A lysine on the last helix of the target, endoribonuclease YbeY from the Patescibacteria group, stands out among aromatic neighbors, offering a charge beside a hydrophobic surface. The binder facing it is a nanobody. All structures here are computed, and each effect reflects a model's rating of the interface, not a measurement.

Target: MTIVEYNNFTIQRRTKGTIPNVPFLELKNALLGKKYELSLVFPTLKESIELHTAWKNKSNPVNILSFPLDDNEGEIFITLSKARSEARKYGRTYHNHLIFLFIHGCLHLKGMVHGDKMEEAEKFWCSKFFI

Starting nanobody: EVQLQASGGGLVQPGGSLRLSCAASGITSDDVIMSWYRQAPGKQREVVATILPLGSTLYQDSVEGRFTISRDMAKNTVYLQMNSLKPEDTAVYFCNALDTADGPVEYWGQGTQVTVSS

Folding the sequences together gives this model.
């Protein structure tokens, strides 16, 4: 288990390995602002299934879950094994898919829902990171 | 008033090098993402290189290993070193700033022409 702490931003990997080499801090600050309190967790597959079941009443694992806790606080869970397999499906590198998922999660925490506006925002932010 | 002034374009032979500069004024935030874009005739404008506020750099696949984005914080200037230039690099190059301190605000510089031709 690996934990990295920044001001108003914590990254926790609950599986074996290091934190992926993605500029999460810079992305978080750009998308949510420096004062937004964000927890990014890479859960175990079991934890991912438990969270999905509790919130969506479904038993399959998902790649990402986002929980707005307060106007200026939230959590993002990214299941790394699912992200890796999904990257191949979308023709992306694992690294780039993680960036996409994190942008996606941040946009959800800002109150965006799936639709044309969210897709436009995803394209805009992803273009800065070549995705 | 924010101003971005791009310069350094020109005519160069294939395999040659150019260095573009983007002098920025009026930006008071430290939370600025700087990018170089290019637009070839008949094509859409595309991002080529990006430098993040903490110095991380990212590149379009077609230029990685040949182009280098850098920033001189004291001069408030962003550079694009372009090596091993190819005819397909011919385009107008634009400097772009995305200030994220208070919600995203985007600024564009004037373009500078790069022509790679024998």
């Amino acid at each position: 288990m690996t934990i990295v702490e920044y001001n108003n931003f914590t990254i926790q990997r609950r599986t074996k390995g290091t934190i992926p080499n993605v500029p999460f801090l810079e992305l978080k600050n750009a998308l949510l602002g420096k004062k937004y309190e964000l927890s990014l967790v890479f859960p175990t597959l079991k934890e991912s299934i438990e969270l999905h079941t509790a919130w969506k009443n479904k038993s399959n694992p998902v790649n990402i879950l986002s929980f707005p806790l307060d106007d200026n606080e939230g959590e993002i869970f990214i299941t790394l094994s699912k992200a890796r397999s999904e990257a191949r499906k979308y023709g992306r590198t694992y690294h780039n898919h993680l960036i996409f998922l994190f942008i996606h999660g941040c946009l959800h925490l800002k109150g965006m829902v799936h639709g044309d506006k969210m897709e436009e925002a995803e394209k805009f932010w992803c273009s800065k990171f070549f995705i | 008033e924010v101003q971005l002034q791009a310069s350094g374009g020109g005519l160069v032979q294939p395999g040659g090098s150019l260095r573009l500069s983007c002098a920025a004024s009026g930006i008071t935030s430290d939370d600025v993402i700087m990018s170089w874009y290019r637009q070839a005739p008949g094509k859409q404008r595309e991002v080529v290189a990006t430098i993040l506020p903490l110095g991380s750099t990212l590149y379009q696949d077609s230029v990685e290993g040949r182009f280098t984005i850098s920033r001189d914080m004291a001069k408030n200037t962003v550079y694009l070193q372009m090596n091993s230039l190819k005819p397909e690099d011919t385009a107008v190059y634009f400097c772009n700033a995305l200030d994220t301190a208070d919600g995203p605000v985007e600024y564009w510089g004037q373009g500078t022409q790069v022509t790679v031709s024998s």

Residues are numbered sequentially along each chain, not by an antibody scheme. That lysine, Lys128, initially meets the binder's Tyr37, Thr50, Asn96 and Glu106. The binder's CDR2 loop covers the target's Pro23, Glu26, Phe129 and Phe130, while CDR3 covers Ala30, Phe124 and Trp125. All mutations are in the binder.

## Trial 1: Leu54 and Pro104

With L54E in CDR2 and P104L in CDR3, predicted affinity decreases sharply. Originally Leu54 rests against the target's Glu26 and Pro104 against its Trp125, but the variant cannot be placed reliably. Charge repulsion from Glu26 or a loosened CDR3 could be responsible.

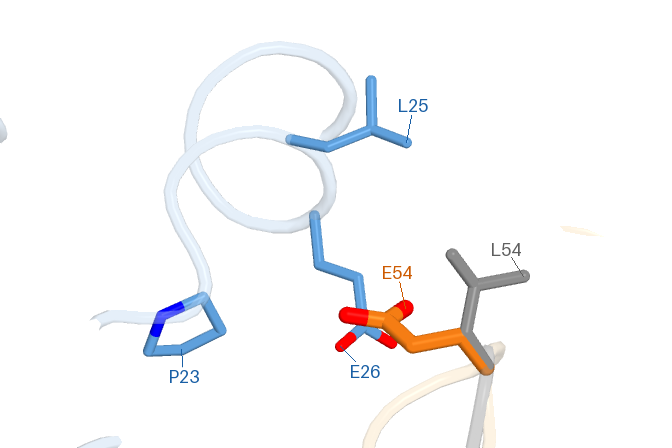
L54E laid onto the earlier design's pose near Pro23, Leu25 and Glu26, with the old side chain gray, the new one orange and target residues blue. Each close-up shows one of several predicted models, with close polar atoms joined by dashes; a bond that most other predictions lack is treated as absent in the text.

## Trial 2: Asp31 and Glu106

D31G in CDR1 and E106S in CDR3 have a strongly negative predicted effect. They remove the acids that form salt bridges with the target's Lys34 and Lys128, respectively. No dependable pose emerges, suggesting that at least one bridge matters.

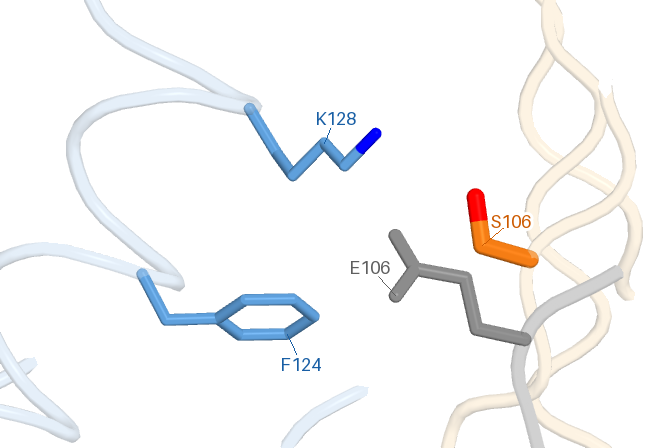
E106S beside the target's Phe124 and Lys128.

## Trial 3: Thr28 and Ser56

T28S with S56A leaves predicted affinity about level, and neither is kept. Position 28 in CDR1 has no lasting hold on the target either way. Alanine gives up Ser56's hydrogen bond to the target's Glu26, while the binder's Leu54 picks up target Leu25. The bond seems dispensable.

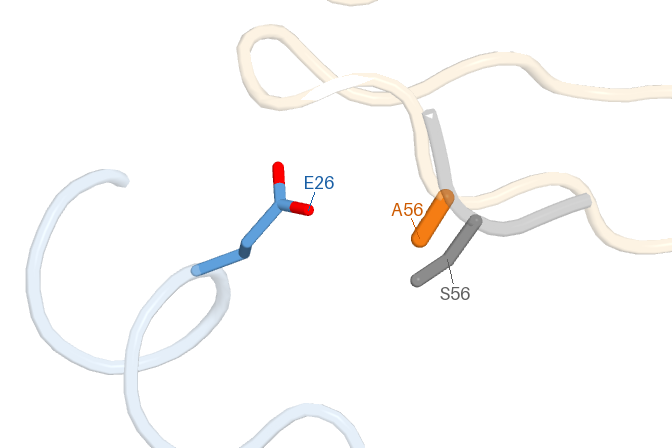
S56A beside the target's Glu26.

## Trial 4: Leu58 and Asp102

L58G in CDR2 and D102E in CDR3 come out ahead in the prediction, and both carry forward. Leu58 lies against the target's Phe129 and Phe130, whereas glycine only grazes Phe130. Neither acid at 102 engages the target consistently, so the contacts do not explain the gain.

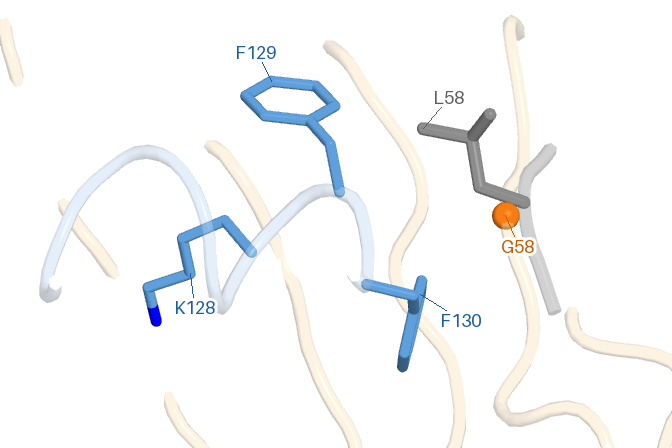
L58G near the target's Lys128, Phe129 and Phe130.

## Trial 5: Gly58 and Ala101

Adding G58F and A101E gives what is expected to be a stronger binder, now the best design so far. Where glycine offered almost nothing, Phe58 reaches the target's Pro23, Ile99, Phe129 and Phe130, although the binder's Thr50 loses touch with Phe130. Position 101 in CDR3 forms no persistent contact. The ring's fit to this hydrophobic patch is the likely cause, but it is not tested alone.

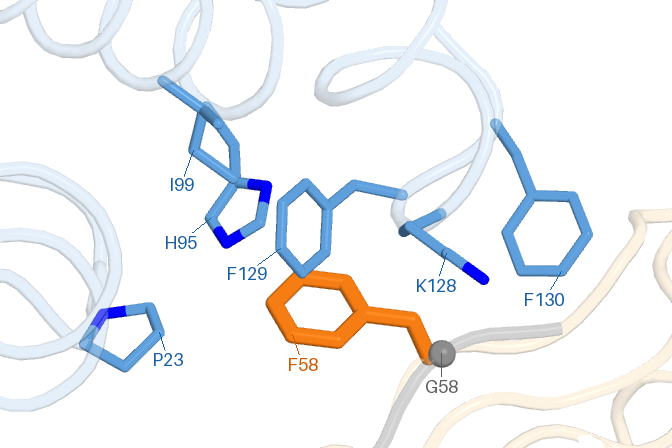
G58F among the target's Pro23, Ile99, Phe129 and Phe130.

## Trial 6: Leu52 and Pro104

L52H with P104F is far inferior by the score. In CDR2, Leu52 touches the target's Pro23, Glu26 and Phe129; histidine loses Pro23 and hydrogen-bonds to the Lys128 backbone. Phe104 retains target Trp125. Some contacts appear elsewhere, but Phe58 loses target Ile99 and Glu106 its salt bridge, hinting at a disturbed fit.

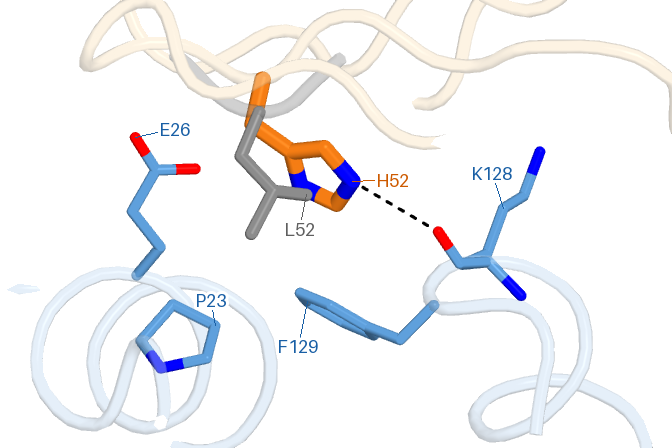
L52H near the target's Pro23, Glu26, Lys128 and Phe129.

## Trial 7: Thr28 and Phe58

T28I and F58L fall far behind in the prediction. Position 28 still does not engage the target. Leu58 keeps the target's Phe129 and Phe130 but misses Pro23 and Ile99, and the binder's Ser56 also loses Pro23. Leucine probably lacks the ring's reach.

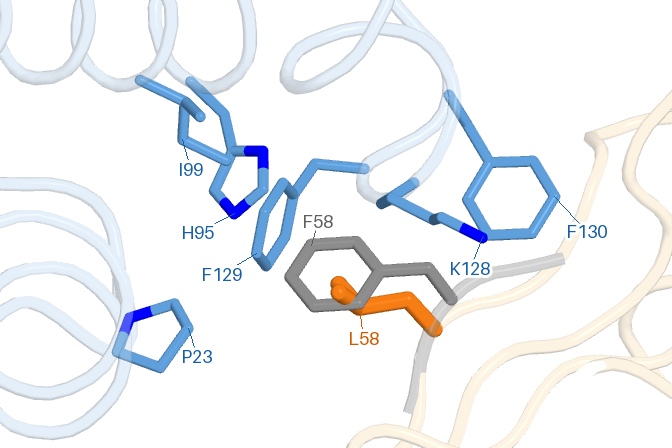
F58L among the target's Pro23, Ile99, Phe129 and Phe130.

## Trial 8: Leu52 and Ser56

Predicted affinity decreases steeply with L52N and S56T. Both original residues touch the target's Pro23 and Glu26, but the variant's placement is uncertain. A polar asparagine may be a poor substitute for leucine against Pro23 and Phe129.

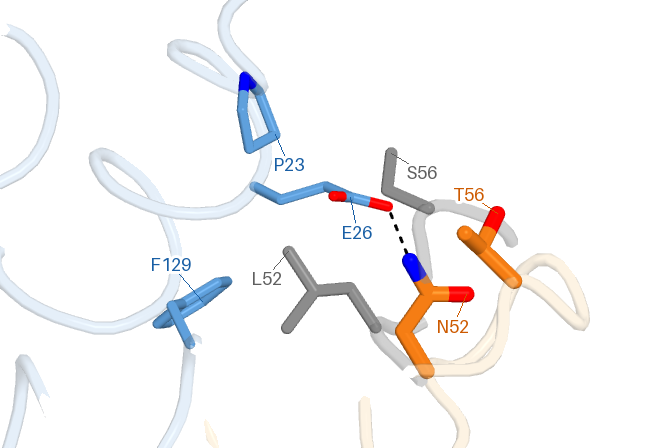
L52N and S56T near the target's Pro23, Glu26 and Phe129.

## Trial 9: Phe58 and Pro104

F58M with P104V is expected to be a weaker binder. Met58 keeps the target's Pro23, Phe129 and Phe130 but not Ile99, and Val104 still meets Trp125. Small contact gains and losses occur elsewhere. A flexible chain may fill the patch less well than a flat ring.

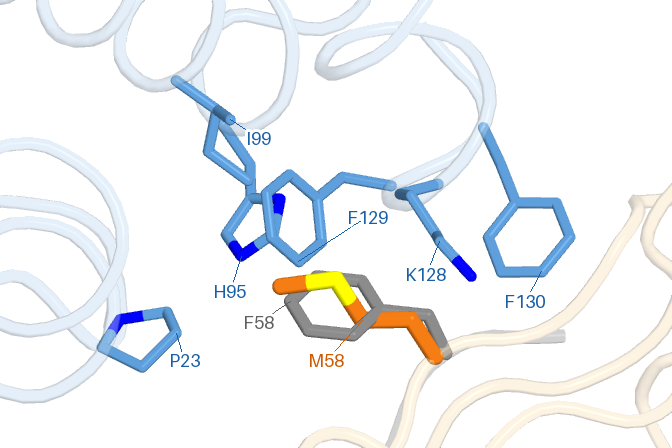
F58M among the target's Pro23, Ile99, Phe129 and Phe130.

## Trial 10: Asp31 and Ser35

The predicted effect of D31E and S35Y, both in CDR1, is negative. Glu31 preserves the salt bridge to the target's Lys34. Tyr35 presses against target Lys128, which serine only brushed, and the binder's Asn96 loses its hydrogen bond to that lysine. The added bulk may crowd this polar cluster.

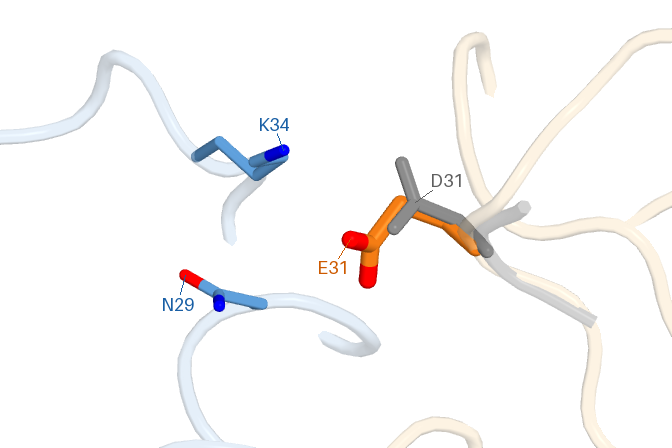
D31E near the target's Asn29 and Lys34.

## Trial 11: Ser56 and Phe58

S56V and F58V make the design markedly inferior by the score. Val56 still touches the target's Pro23 and Glu26, now with a backbone hydrogen bond to the latter. Val58 holds only Phe129 and Phe130, so the loss of Pro23 and Ile99 at this position is again a plausible cause.

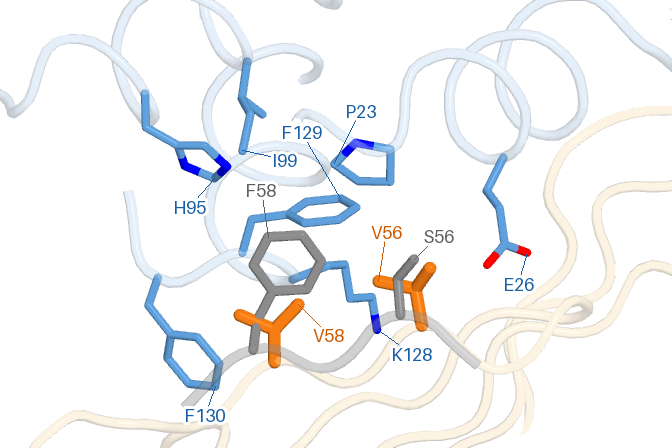
F58V and S56V near the target's Pro23, Glu26, Ile99, Phe129 and Phe130.

## Trial 12: Asp30 and Leu98

D30W in CDR1 and L98Y in CDR3 come out behind in the prediction. Trp30 gives up aspartate's faint contact with the target's Lys34. Tyr98 covers target Phe124 and Trp125 as leucine does, and contacts are added elsewhere, leaving the decline without a clear explanation.

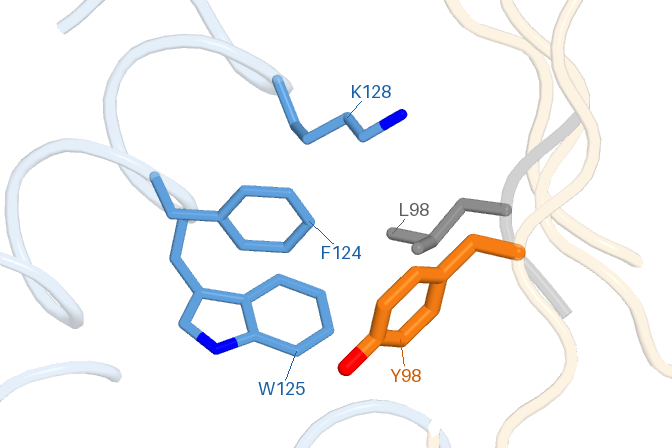
L98Y near the target's Phe124, Trp125 and Lys128.

## Trial 13: Leu52 and Thr100

L52T with T100W is expected to be a much weaker binder, and the model cannot settle on a pose. Threonine may be too short and polar to replace Leu52, while tryptophan may not fit where CDR3's Thr100 meets the target's Ala30.

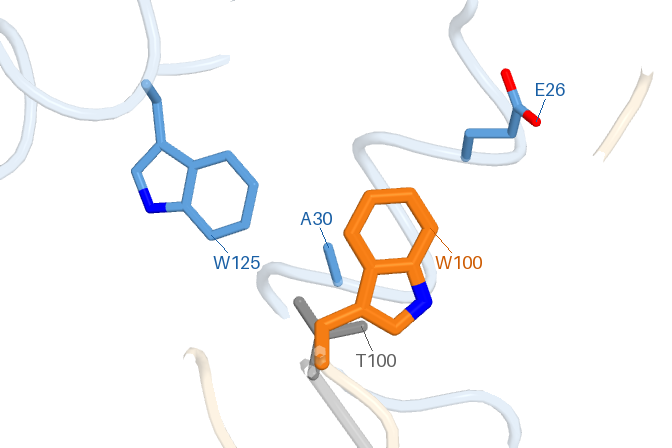
T100W near the target's Glu26, Ala30 and Trp125.

## Trial 14: Ser56 and Tyr59

S56E and Y59M, both in CDR2, have an essentially neutral predicted effect and are not retained. Glu56 keeps the target's Pro23 but drops the hydrogen bond to Glu26, which again looks optional. Methionine, like Tyr59, only skims target Phe130.

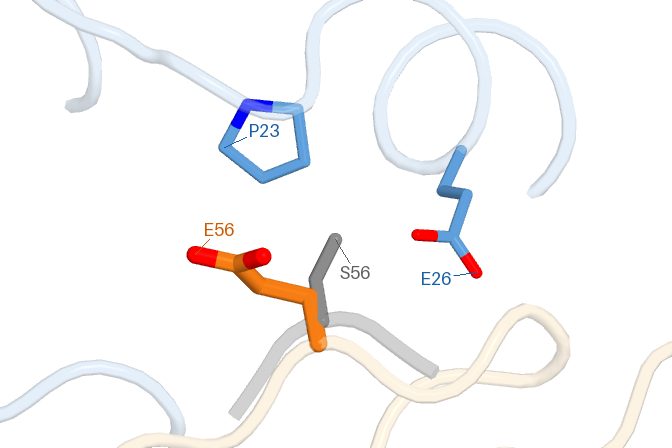
S56E beside the target's Pro23 and Glu26.

## Trial 15: Leu52 and Ser56

With L52M and S56L, predicted affinity decreases. Met52 retains the target's Glu26 and Phe129 but loses Pro23; Leu56 touches Pro23 without bonding to Glu26. Since losing that bond was tolerated before, suspicion falls on position 52, where shape may matter alongside hydrophobicity.

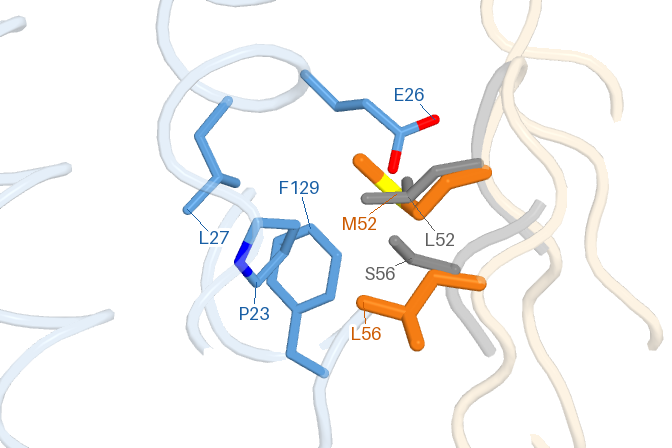
L52M and S56L near the target's Pro23, Glu26 and Phe129.

## Trial 16: Thr50 and Leu52

T50D and L52R, both in CDR2, have a large negative predicted effect and yield no trustworthy pose. Aspartate lacks the hydroxyl with which Thr50 can bond to the target's Lys128 backbone. Arginine brings charge to Leu52's largely nonpolar site, and nearby target Glu26 apparently does not compensate.

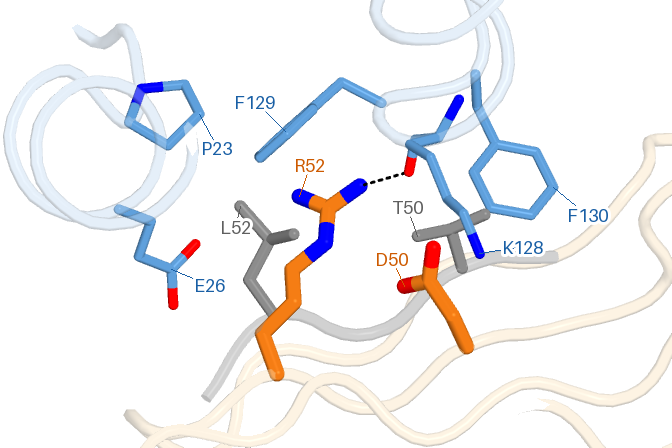
L52R and T50D near the target's Pro23, Glu26, Lys128 and Phe129.

## Trial 17: Asn96 and Leu98

N96Q and L98E in CDR3 land well behind in the prediction. Gln96 preserves the hydrogen bond to the target's Lys128. Glu98 keeps Phe124 but loses Trp125, and the binder's Glu106 loses both Phe124 and its salt bridge. A carboxylate probably suits this aromatic surface poorly.

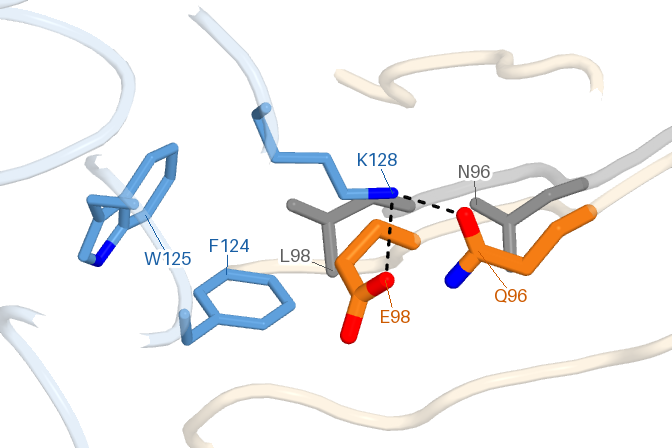
L98E and N96Q near the target's Phe124, Trp125 and Lys128.

## What the target wants

The best design overall comes from trial 5. It carries L58F, A101E and D102E, has a confidently modelled interface, and is far superior to the start by the score.

Final nanobody: EVQLQASGGGLVQPGGSLRLSCAASGITSDDVIMSWYRQAPGKQREVVATILPLGSTFYQDSVEGRFTISRDMAKNTVYLQMNSLKPEDTAVYFCNALDTEEGPVEYWGQGTQVTVSS

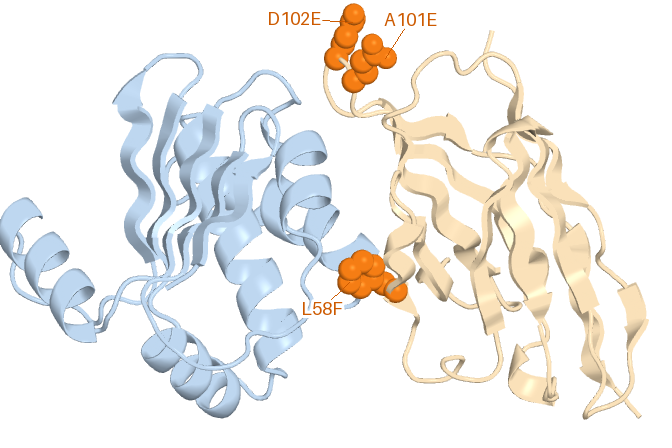
The final complex, with the target pale blue, the binder pale orange and side chains that differ from the start as orange spheres.

Because mutations come in pairs, preferences at single positions remain inferences. The predictions favor phenylalanine at binder position 58, spanning the target's Pro23, Ile99, Phe129 and Phe130, and leucine at 52 beside it. They also favor keeping Leu54 against target Glu26, Leu98 and Pro104 on the Phe124 and Trp125 surface, and the compact Thr100 against Ala30.

For the target's lysines, the favored partners are polar: Tyr37, Thr50, Asn96 and Glu106 around Lys128, and Asp31 opposite Lys34. Binder position 56 tolerates alanine or glutamate, and the glutamates at 101 and 102 have no evident contact role. The predictions argue against stripping out the salt bridges, adding bulk beside Lys128, putting polar or charged groups at 52 or 98, and trading the ring at 58 for an aliphatic chain.